Designing a nanobody against an SCP2 domain-containing protein

The target is an SCP2 domain-containing protein, or possibly one domain of it: MPDATTRFFEDLNRRGYEPLLVKTSGTIRFDLREGPRTSHWTVAIDRGRLRVSHEDQEADTVIGISPALFEELAAGRSHGIAAILRGDMTVSGDPRLVVQVERLFPGPPTSQGPRRHVQREAR

The starting binder is a nanobody of 117 residues: EVQLVESGGGLVQPGRSLTLSCAASGSNFSLMLMGWYRQAPGKQRELVAAILLTLTDYADSVKGRFTISRDNAKNSIYLQMNSLRPEDTALYYCARLPLREGERVYWGQGTQVTVSS

The two are predicted to dock like this:
């Protein structure tokens, strides 16, 4: 049973393209730390094209986070800036890609009101 | 080093609005994690709002009433405070918050906001 983290990254790799990132290029690595274990997911973005690897590659931005918290973010149950403020998530390198990374996550679940996608020039 | 100067505090009536400003010195302002904190007499300093690039977060007690914003050309952040209540009375601090490993918090001197009839 793949956990939510693995499903998230495998889904990104299958999509292969994110139109909201058409003007974005850069590499983000997620270092998922739990006790003595660390796993790595690297997302390379080339003008909206996505390439995901499960390896420790050099990146422009590195995000350190627990697997449990990553699953909360991937599910839309938590907010990234709040995690940084609590010290539960770290950022290394260029933080500009942190904003762009949010475009890879689903929006928060709603029970009633609409959740509109952010409109970008790539639409 | 980062220096932070707050302004805009004052005495206002309940239900009114006030805008706080914070000018920051230092390089790379646009990449800083910035925030507003407040401290009422006898209470601990608490987060009010924070901003990183275009991402924001708010304390539950101020959601829908307060808005944090930034102007990178002026190296400044702002706190628009609407529908003010007496419990918003506090000394408000601008802060540069740690984002990357090894960074430290920098505080301004604070600006007093008093909400009273």
């Amino acid at each position: 049973m793949p956990d939510a983290t693995t499903r998230f990254f495998e889904d990104l790799n299958r999509r292969g393209y994110e139109p909201l990132l058409v003007k974005t290029s850069g590499t983000i690595r997620f270092d998922l730390r739990e006790g003595p274990r660390t796993s790595h997911w690297t997302v390379a973005i080339d003008r909206g094209r996505l390439r995901v690897s499960h390896e420790d590659q050099e990146a422009d931005t590195v995000i350190g986070i627990s697997p449990a918290l990553f699953e909360e973010l991937a599910a839309g149950r938590s907010h990234g800036i709040a995690a940084i403020l609590r010290g539960d998530m770290t950022v290394s390198g260029d933080p500009r890609l942190v904003v762009q990374v949010e475009r890879l996550f689903p929006g928060p679940p709603t029970s009633q009101g609409p959740r509109r996608h952010v409109q970008r020039e790539a639409r | 080093e980062v220096q932070l100067v707050e302004s805009g505090g004052g005495l206002v009536q309940p239900g009114r609005s006030l805008t706080l400003s914070c000018a920051a010195s230092g390089s790379n302002f646009s990449l800083m994690l910035m925030g507003w904190y407040r401290q009422a007499p006898g209470k601990q300093r608490e987060l009010v709002a924070a901003i990183l690039l275009t991402l924001t977060d708010y304390a539950d007690s101020v959601k829908g009433r307060f808005t944090i914003s930034r102007d990178n050309a002026k190296n400044s952040i702002y706190l628009q405070m609407n529908s003010l209540r007496p419990e918003d009375t506090a000394l408000y601090y601008c802060a540069r918050l740690p984002l990357r490993e090894g960074e430290r918090v920098y505080w301004g001197q604070g600006t007093q906001v008093t909400v009273s009839s």

The site is largely helical. The target's helices present hydrophobic Ile81, Ala82, Ile84, Leu85, Pro95 and Val99, along with charged Arg96 and Glu102, while its strands contribute Arg33, Thr90, Val91 and Ser92. The starting nanobody meets this surface mostly with leucines from its three binding loops, CDR1, CDR2 and CDR3. Numbering runs sequentially along each chain and follows no antibody scheme.

All structures and binding changes here are computed predictions, not experimental observations. Each variant is compared with the parent sequence, meaning the best design up to that point.

Would L99I, in CDR3, be a gain or a loss for binding? A predicted loss. The binder's Leu99 rests against the target's Ile84, Val91 and Pro95, whereas the isoleucine variant cannot be placed reliably on the target. Isoleucine is similarly hydrophobic but branches closer to the backbone, so shape probably matters here.

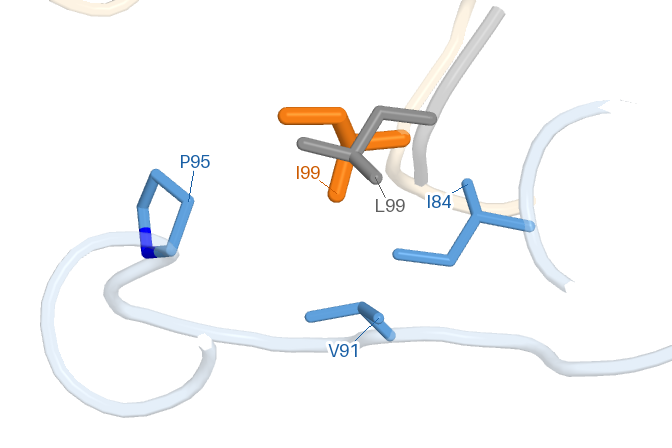
L99I beside target Ile84, Val91 and Pro95, with the old side chain in gray, the new one in orange and target residues in blue. The close-ups each come from a single predicted structure, whose polar contacts are dashed; a bond that most other predictions lack is treated as absent in the text.

Would A50I, in CDR2, compromise the binder's hold on the target? Yes, the prediction is a much weaker hold. The binder's Ala50 only grazes target Ile81 and Leu85, and with isoleucine no dependable bound arrangement emerges. More hydrophobic bulk might seem to suit those neighbours, but there may be no room for it.

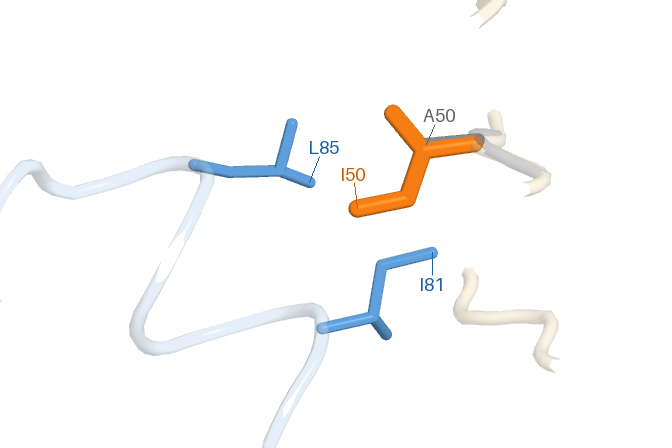
A50I laid onto the parent's pose, with target Ile81 and Leu85.

How does A50L alter the way the binder recognises the target? Predicted recognition becomes far worse. The light contact of binder Ala50 with target Ile81 and Leu85 again gives way to an uncertain placement. Moving the branch further from the backbone does not help, which points to size as the problem.

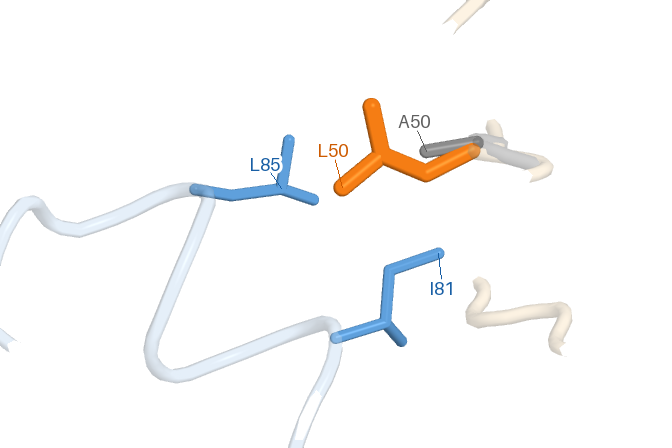
A50L superimposed on the parent's pose, next to target Ile81 and Leu85.

What's the binding verdict on D57H, in CDR2? Favorable, with stronger binding predicted. The binder's Asp57 lies against target Ile81 alone, while histidine also reaches Ala82 and Leu85. A broad, mostly uncharged ring plausibly suits this hydrophobic patch better than a carboxylate, which is costly to take out of water. D57H joins the parent sequence.

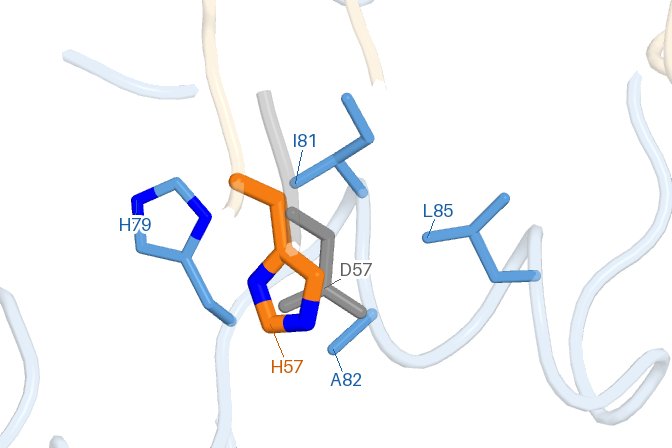
D57H among target His79, Ile81, Ala82 and Leu85.

Is it fair to claim that E101V, in CDR3, makes a better binder than the parent sequence? No, the two are predicted to be about equal. The binder's Glu101 skims target Val91, and valine in its place forms a backbone-to-backbone hydrogen bond with that residue. The new bond brings no evident benefit, and glutamate stays.

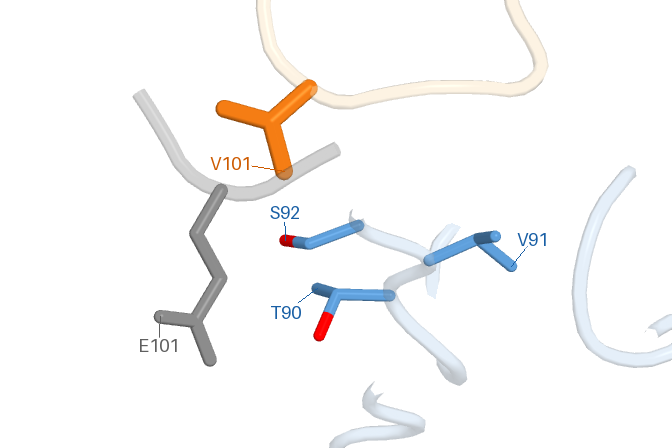
E101V alongside target Thr90, Val91 and Ser92.

Would M32Y, in CDR1, be a gain or a loss? Neither, according to the prediction. Methionine and tyrosine both lack lasting contact with the target here. The neighbouring binder Leu33 loses its contact with target Ile81, apparently at little cost. The parent sequence is unchanged.

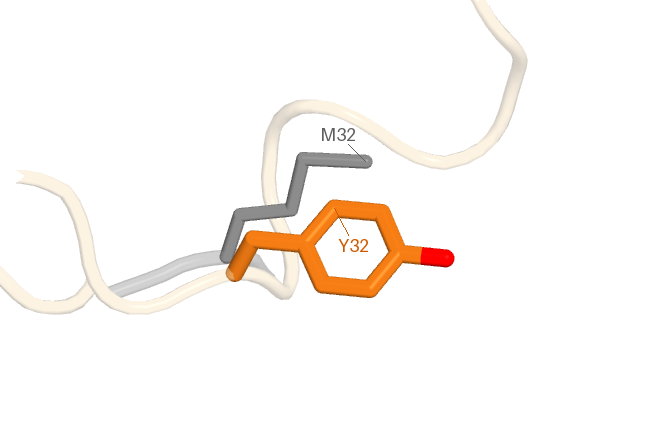
M32Y, with no target residue near enough to draw.

Is T54L, in CDR2, likely to loosen the binder's hold? Yes, the modelled hold weakens. The binder's Thr54 just brushes target Val99, and leucine does no more than that. The contacts do not explain the loss.

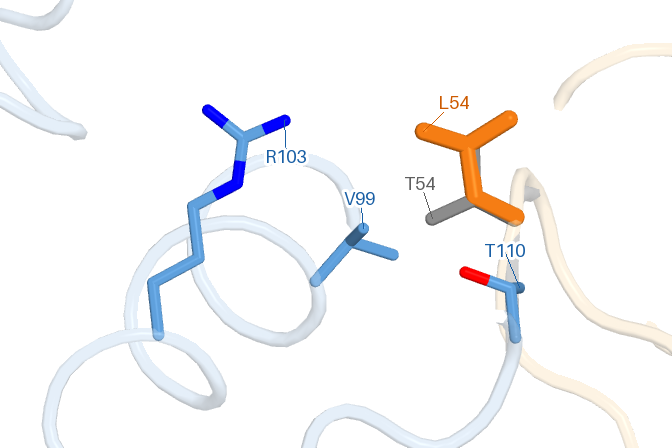
T54L with the old binder laid onto the new pose, near target Val99, Arg103 and Thr110.

How does S30E+L53V, spanning CDR1 and CDR2, change recognition of the target? Predicted recognition improves. The binder's Ser30 has no stable partner, but glutamate there forms a salt bridge with target Arg96. Binder Val53 keeps the contacts that leucine makes with target Arg96 and Val99.

Elsewhere, binder Leu99 gains a backbone hydrogen bond with target Val91 and binder Arg100 settles against target Ser92, while binder Leu33 leaves target Ile81. The new charge pair is an appealing explanation, but the substitutions arrive together and neither can take the credit alone. Both enter the parent sequence.

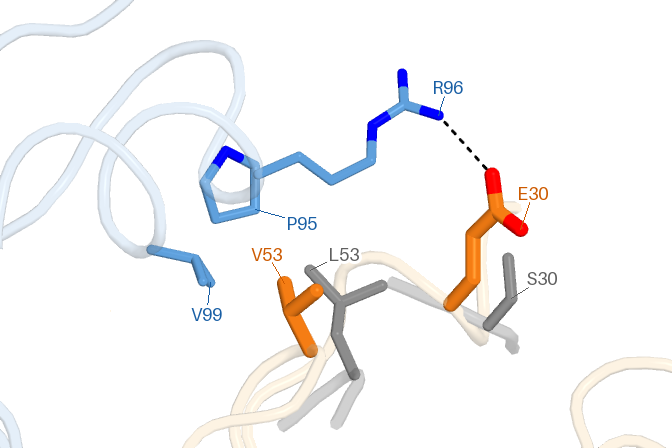
S30E+L53V with target Pro95, Arg96 and Val99.

What's the verdict on H57I+L99I? Unfavorable, with weaker binding predicted. The binder's His57 now lies on target Ile81 and Leu85, and isoleucine there trades Leu85 for Ala82. Binder Ile99 keeps leucine's contacts with target Ile84 and Val91, including the backbone bond. The nanobody also shifts, and its Leu55 meets target Ile81. Since L99I alone is unfavorable in the starting design, the share due to H57I is unclear.

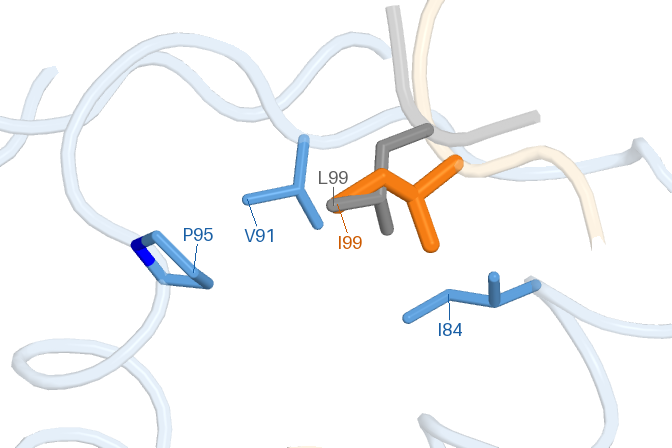
The L99I substitution of H57I+L99I, with target Ile84, Val91 and Pro95.

Should we agree that V105I, in CDR3, improves on the parent sequence? No, computed binding is about the same. Neither side chain stays in contact with the target, so the extra carbon probably has nothing to act on. Valine remains.

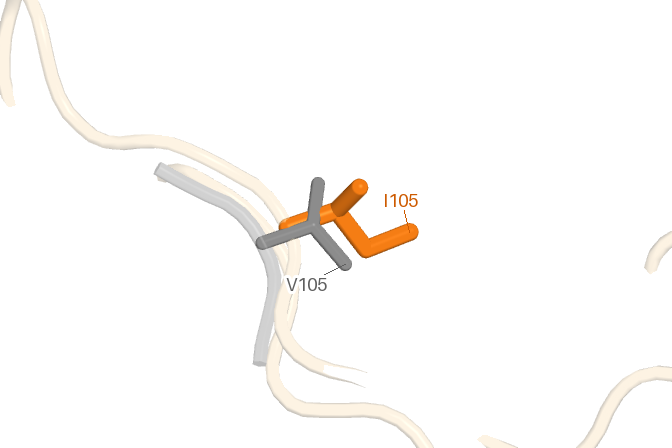
V105I, with no target residue within drawing range.

Would M32Y be a gain or a loss now that the parent sequence carries S30E+L53V? Again neither is predicted. The binder's position 32 still makes no sustained contact as methionine or as tyrosine, and the substitution is not carried forward.

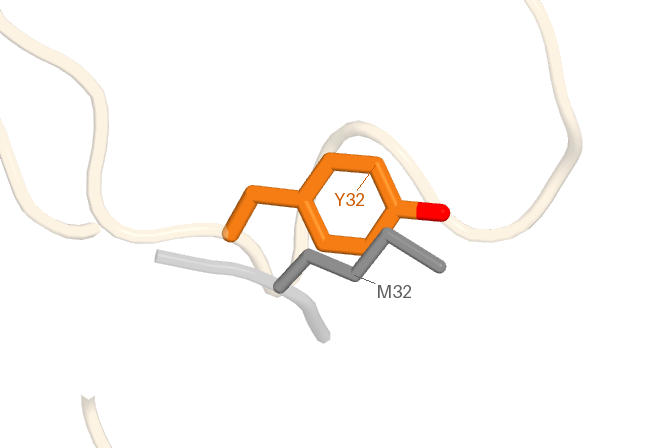
M32Y in the updated parent sequence, with no target residue close enough to show.

Would A50V+T54W compromise the hold on the target? Yes, and the predicted loss is large. The binder's Ala50 now sits against target Leu85, and valine adds Ile81. Tryptophan at binder position 54 turns a glancing touch on target Val99 into packing against Val99 and Arg103. Binder Leu52 also gains target Val99, and binder Arg100 gains target Pro95.

However, binder Leu33 and His57 both lose target Leu85, and binder Leu55 loses target Val99. The larger side chains may make their own contacts at the expense of their neighbours' fit, though the pair does not reveal which does more harm.

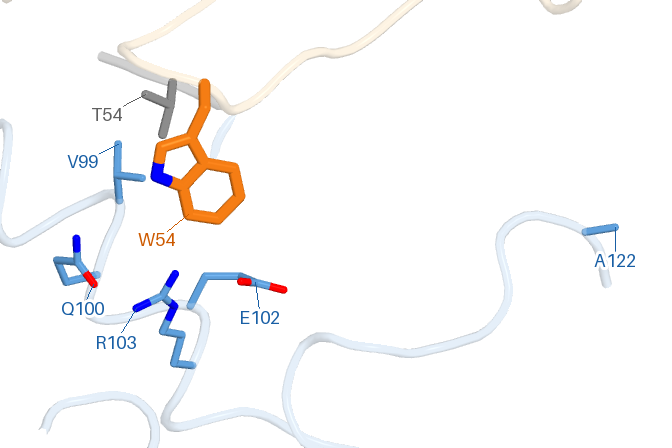
The T54W substitution of A50V+T54W, near target Val99, Glu102 and Arg103.

What does L31I+L97D, in CDR1 and CDR3, do to recognition? Modelled recognition worsens sharply. Binder Ile31 keeps leucine's contacts with target Pro95 and Arg96, while binder Asp97 gives up leucine's faint contact with target Leu85. Binder His57 picks up target Ala82, but binder Leu99 loses target Ile84 and Val91, backbone bond included. A charge beside this hydrophobic patch may unsettle CDR3, although neither substitution is tested alone.

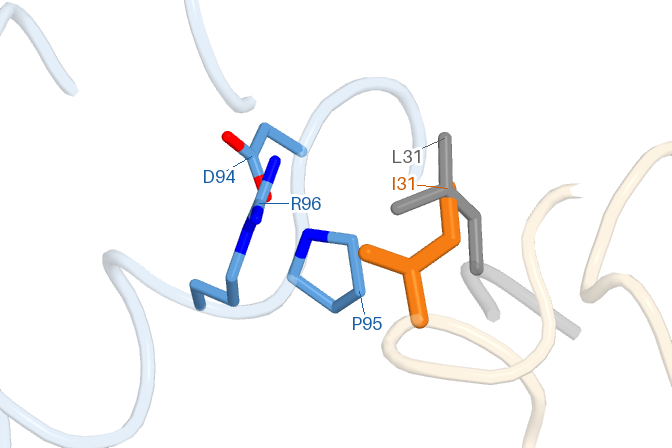
The L31I substitution of L31I+L97D, with target Asp94, Pro95 and Arg96.

What's the binding verdict on P98F, in CDR3? Unfavorable, as binding is expected to weaken. The binder's Pro98 lightly touches target Ile84, whereas phenylalanine lies against target Gly87. Proline restricts the backbone, so it may help to position the adjacent binder Leu99 in a way that phenylalanine cannot.

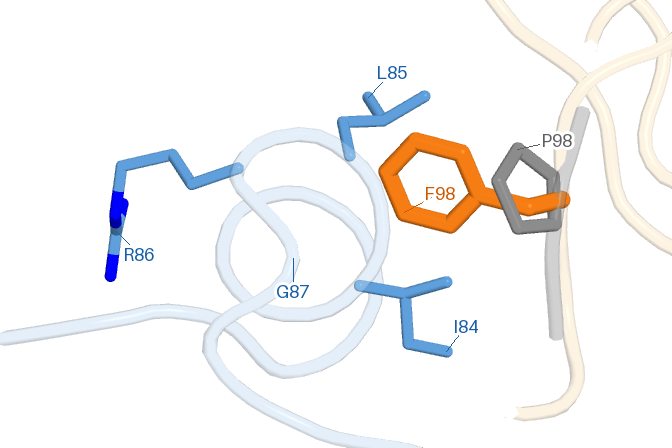
P98F beside target Ile84, Leu85, Arg86 and Gly87.

Does the claim that T54D beats the parent sequence hold up? No, it is predicted to bind worse. Like threonine, aspartate only skims target Val99, and it adds marginal contacts with target Val118 and Gln119. Binder Leu55 gains target Ile81, but binder Leu99 loses its backbone bond to target Val91 and binder Arg100 leaves target Ser92. The cost may therefore come indirectly, through the fit of CDR3 along the strand.

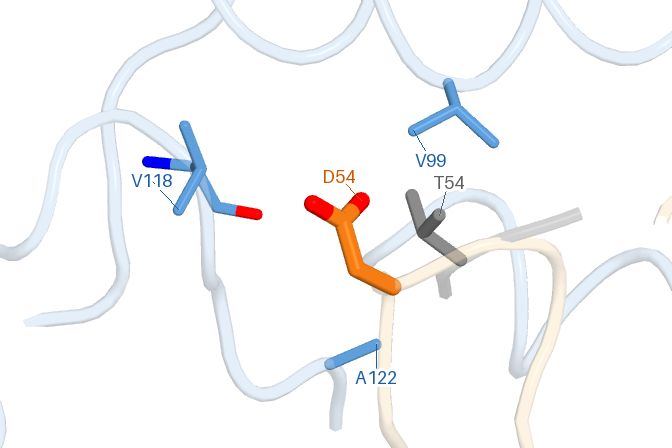
T54D near target Val99, Val118 and Ala122.

Would A50I be a gain or a loss in the current parent sequence? A large predicted loss. The binder's Ala50 nestles against target Leu85, and the isoleucine variant again has no trustworthy placement. The substitutions adopted so far do not seem to have opened any space.

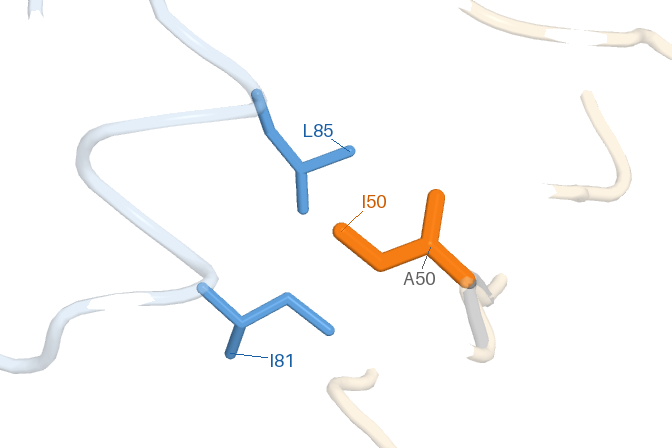
A50I overlaid on the current parent's pose, with target Ile81 and Leu85.

Would E101R weaken the binder's hold? Probably not, since the computed hold stays about the same. The binder's Glu101 now grazes target Arg33 and Thr90. Arginine packs against both, but brings its positive charge close to that of target Arg33. Packing and repulsion may cancel out, and the substitution is not kept.

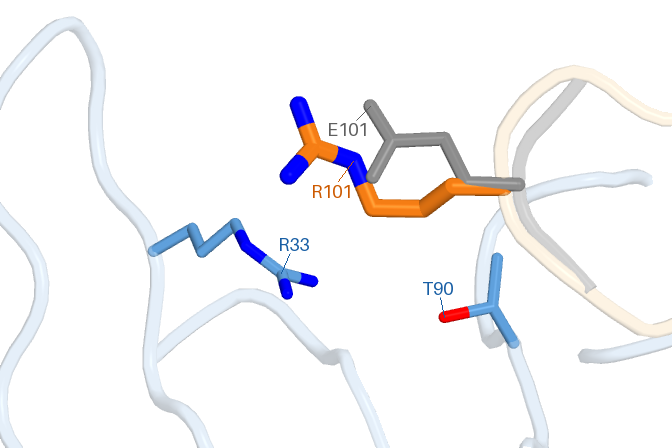
E101R next to target Arg33 and Thr90.

How does A50Y affect recognition of the target? It is predicted to become much worse. Where binder Ala50 fits against target Leu85, tyrosine leaves the complex without a credible arrangement. An aromatic ring fares no better than the branched side chains, consistent with a tight space.

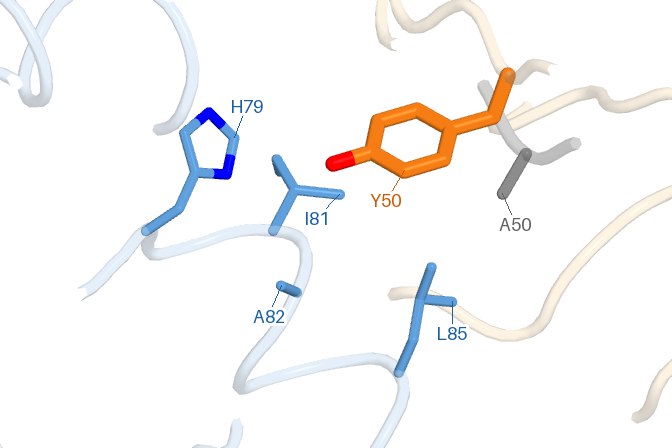
A50Y laid onto the parent's pose, among target His79, Ile81, Ala82 and Leu85.

What's the verdict on E30R+T54D? Unfavorable, with weaker modelled binding. The salt bridge from binder Glu30 to target Arg96 disappears and the new arginine finds no lasting partner, while binder Asp54, like threonine, only brushes target Val99. The nanobody shifts, bringing its His57 to target Ala82 and its Arg100 to target Pro95.

Meanwhile, binder Leu33 loses target Leu85, binder Val53 loses target Arg96, and binder Leu99 loses its backbone bond to target Val91. Reversing the charge plausibly hurts, but T54D is unfavorable by itself, so the effect of E30R remains uncertain.

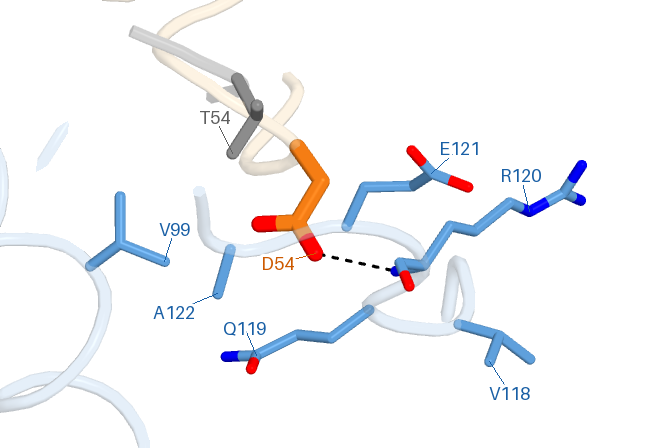
The T54D substitution of E30R+T54D, near target Val99 and the stretch from Val118 to Ala122.

The best design overall carries S30E+L53V+D57H: EVQLVESGGGLVQPGRSLTLSCAASGSNFELMLMGWYRQAPGKQRELVAAILVTLTHYADSVKGRFTISRDNAKNSIYLQMNSLRPEDTALYYCARLPLREGERVYWGQGTQVTVSS

It is predicted to bind far better than the starting nanobody, with moderate confidence in the modelled interface.

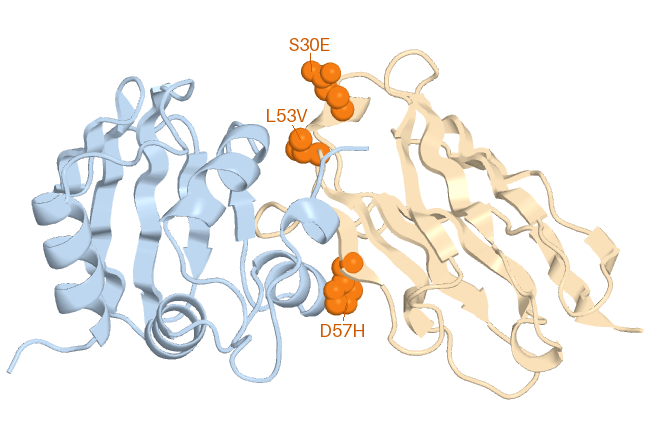
The whole final complex, with the target in pale blue, the binder in pale orange and the side chains of S30E+L53V+D57H as orange spheres.

The predictions favor a binder that covers this target's hydrophobic helices without crowding them. Binder Leu33, Ala50 and His57 gather around target Leu85, with histidine, preferred over aspartate, also covering target Ile81. Hydrophobic side chains at binder positions 31, 53 and 55 cover target Pro95, Arg96, Val99 and Glu102. An acidic binder Glu30 pairs with target Arg96, although its benefit is seen only together with L53V. In CDR3, Leu99 packs against target Ile84 and Val91 and bonds to the strand's backbone, while binder Arg100 rests on target Ser92.

The predictions also favor keeping several modest-looking binder residues: a small alanine at 50, threonine at 54 and proline at 98. They argue against bulk at 50 above all, against isoleucine at 99 and, more tentatively, against a negative charge at 97. The substitutions tried at binder positions 32, 101 and 105 make little predicted difference. Extra contacts alone do not ensure better predicted binding, so it pays to check what a new side chain does to the rest of the interface.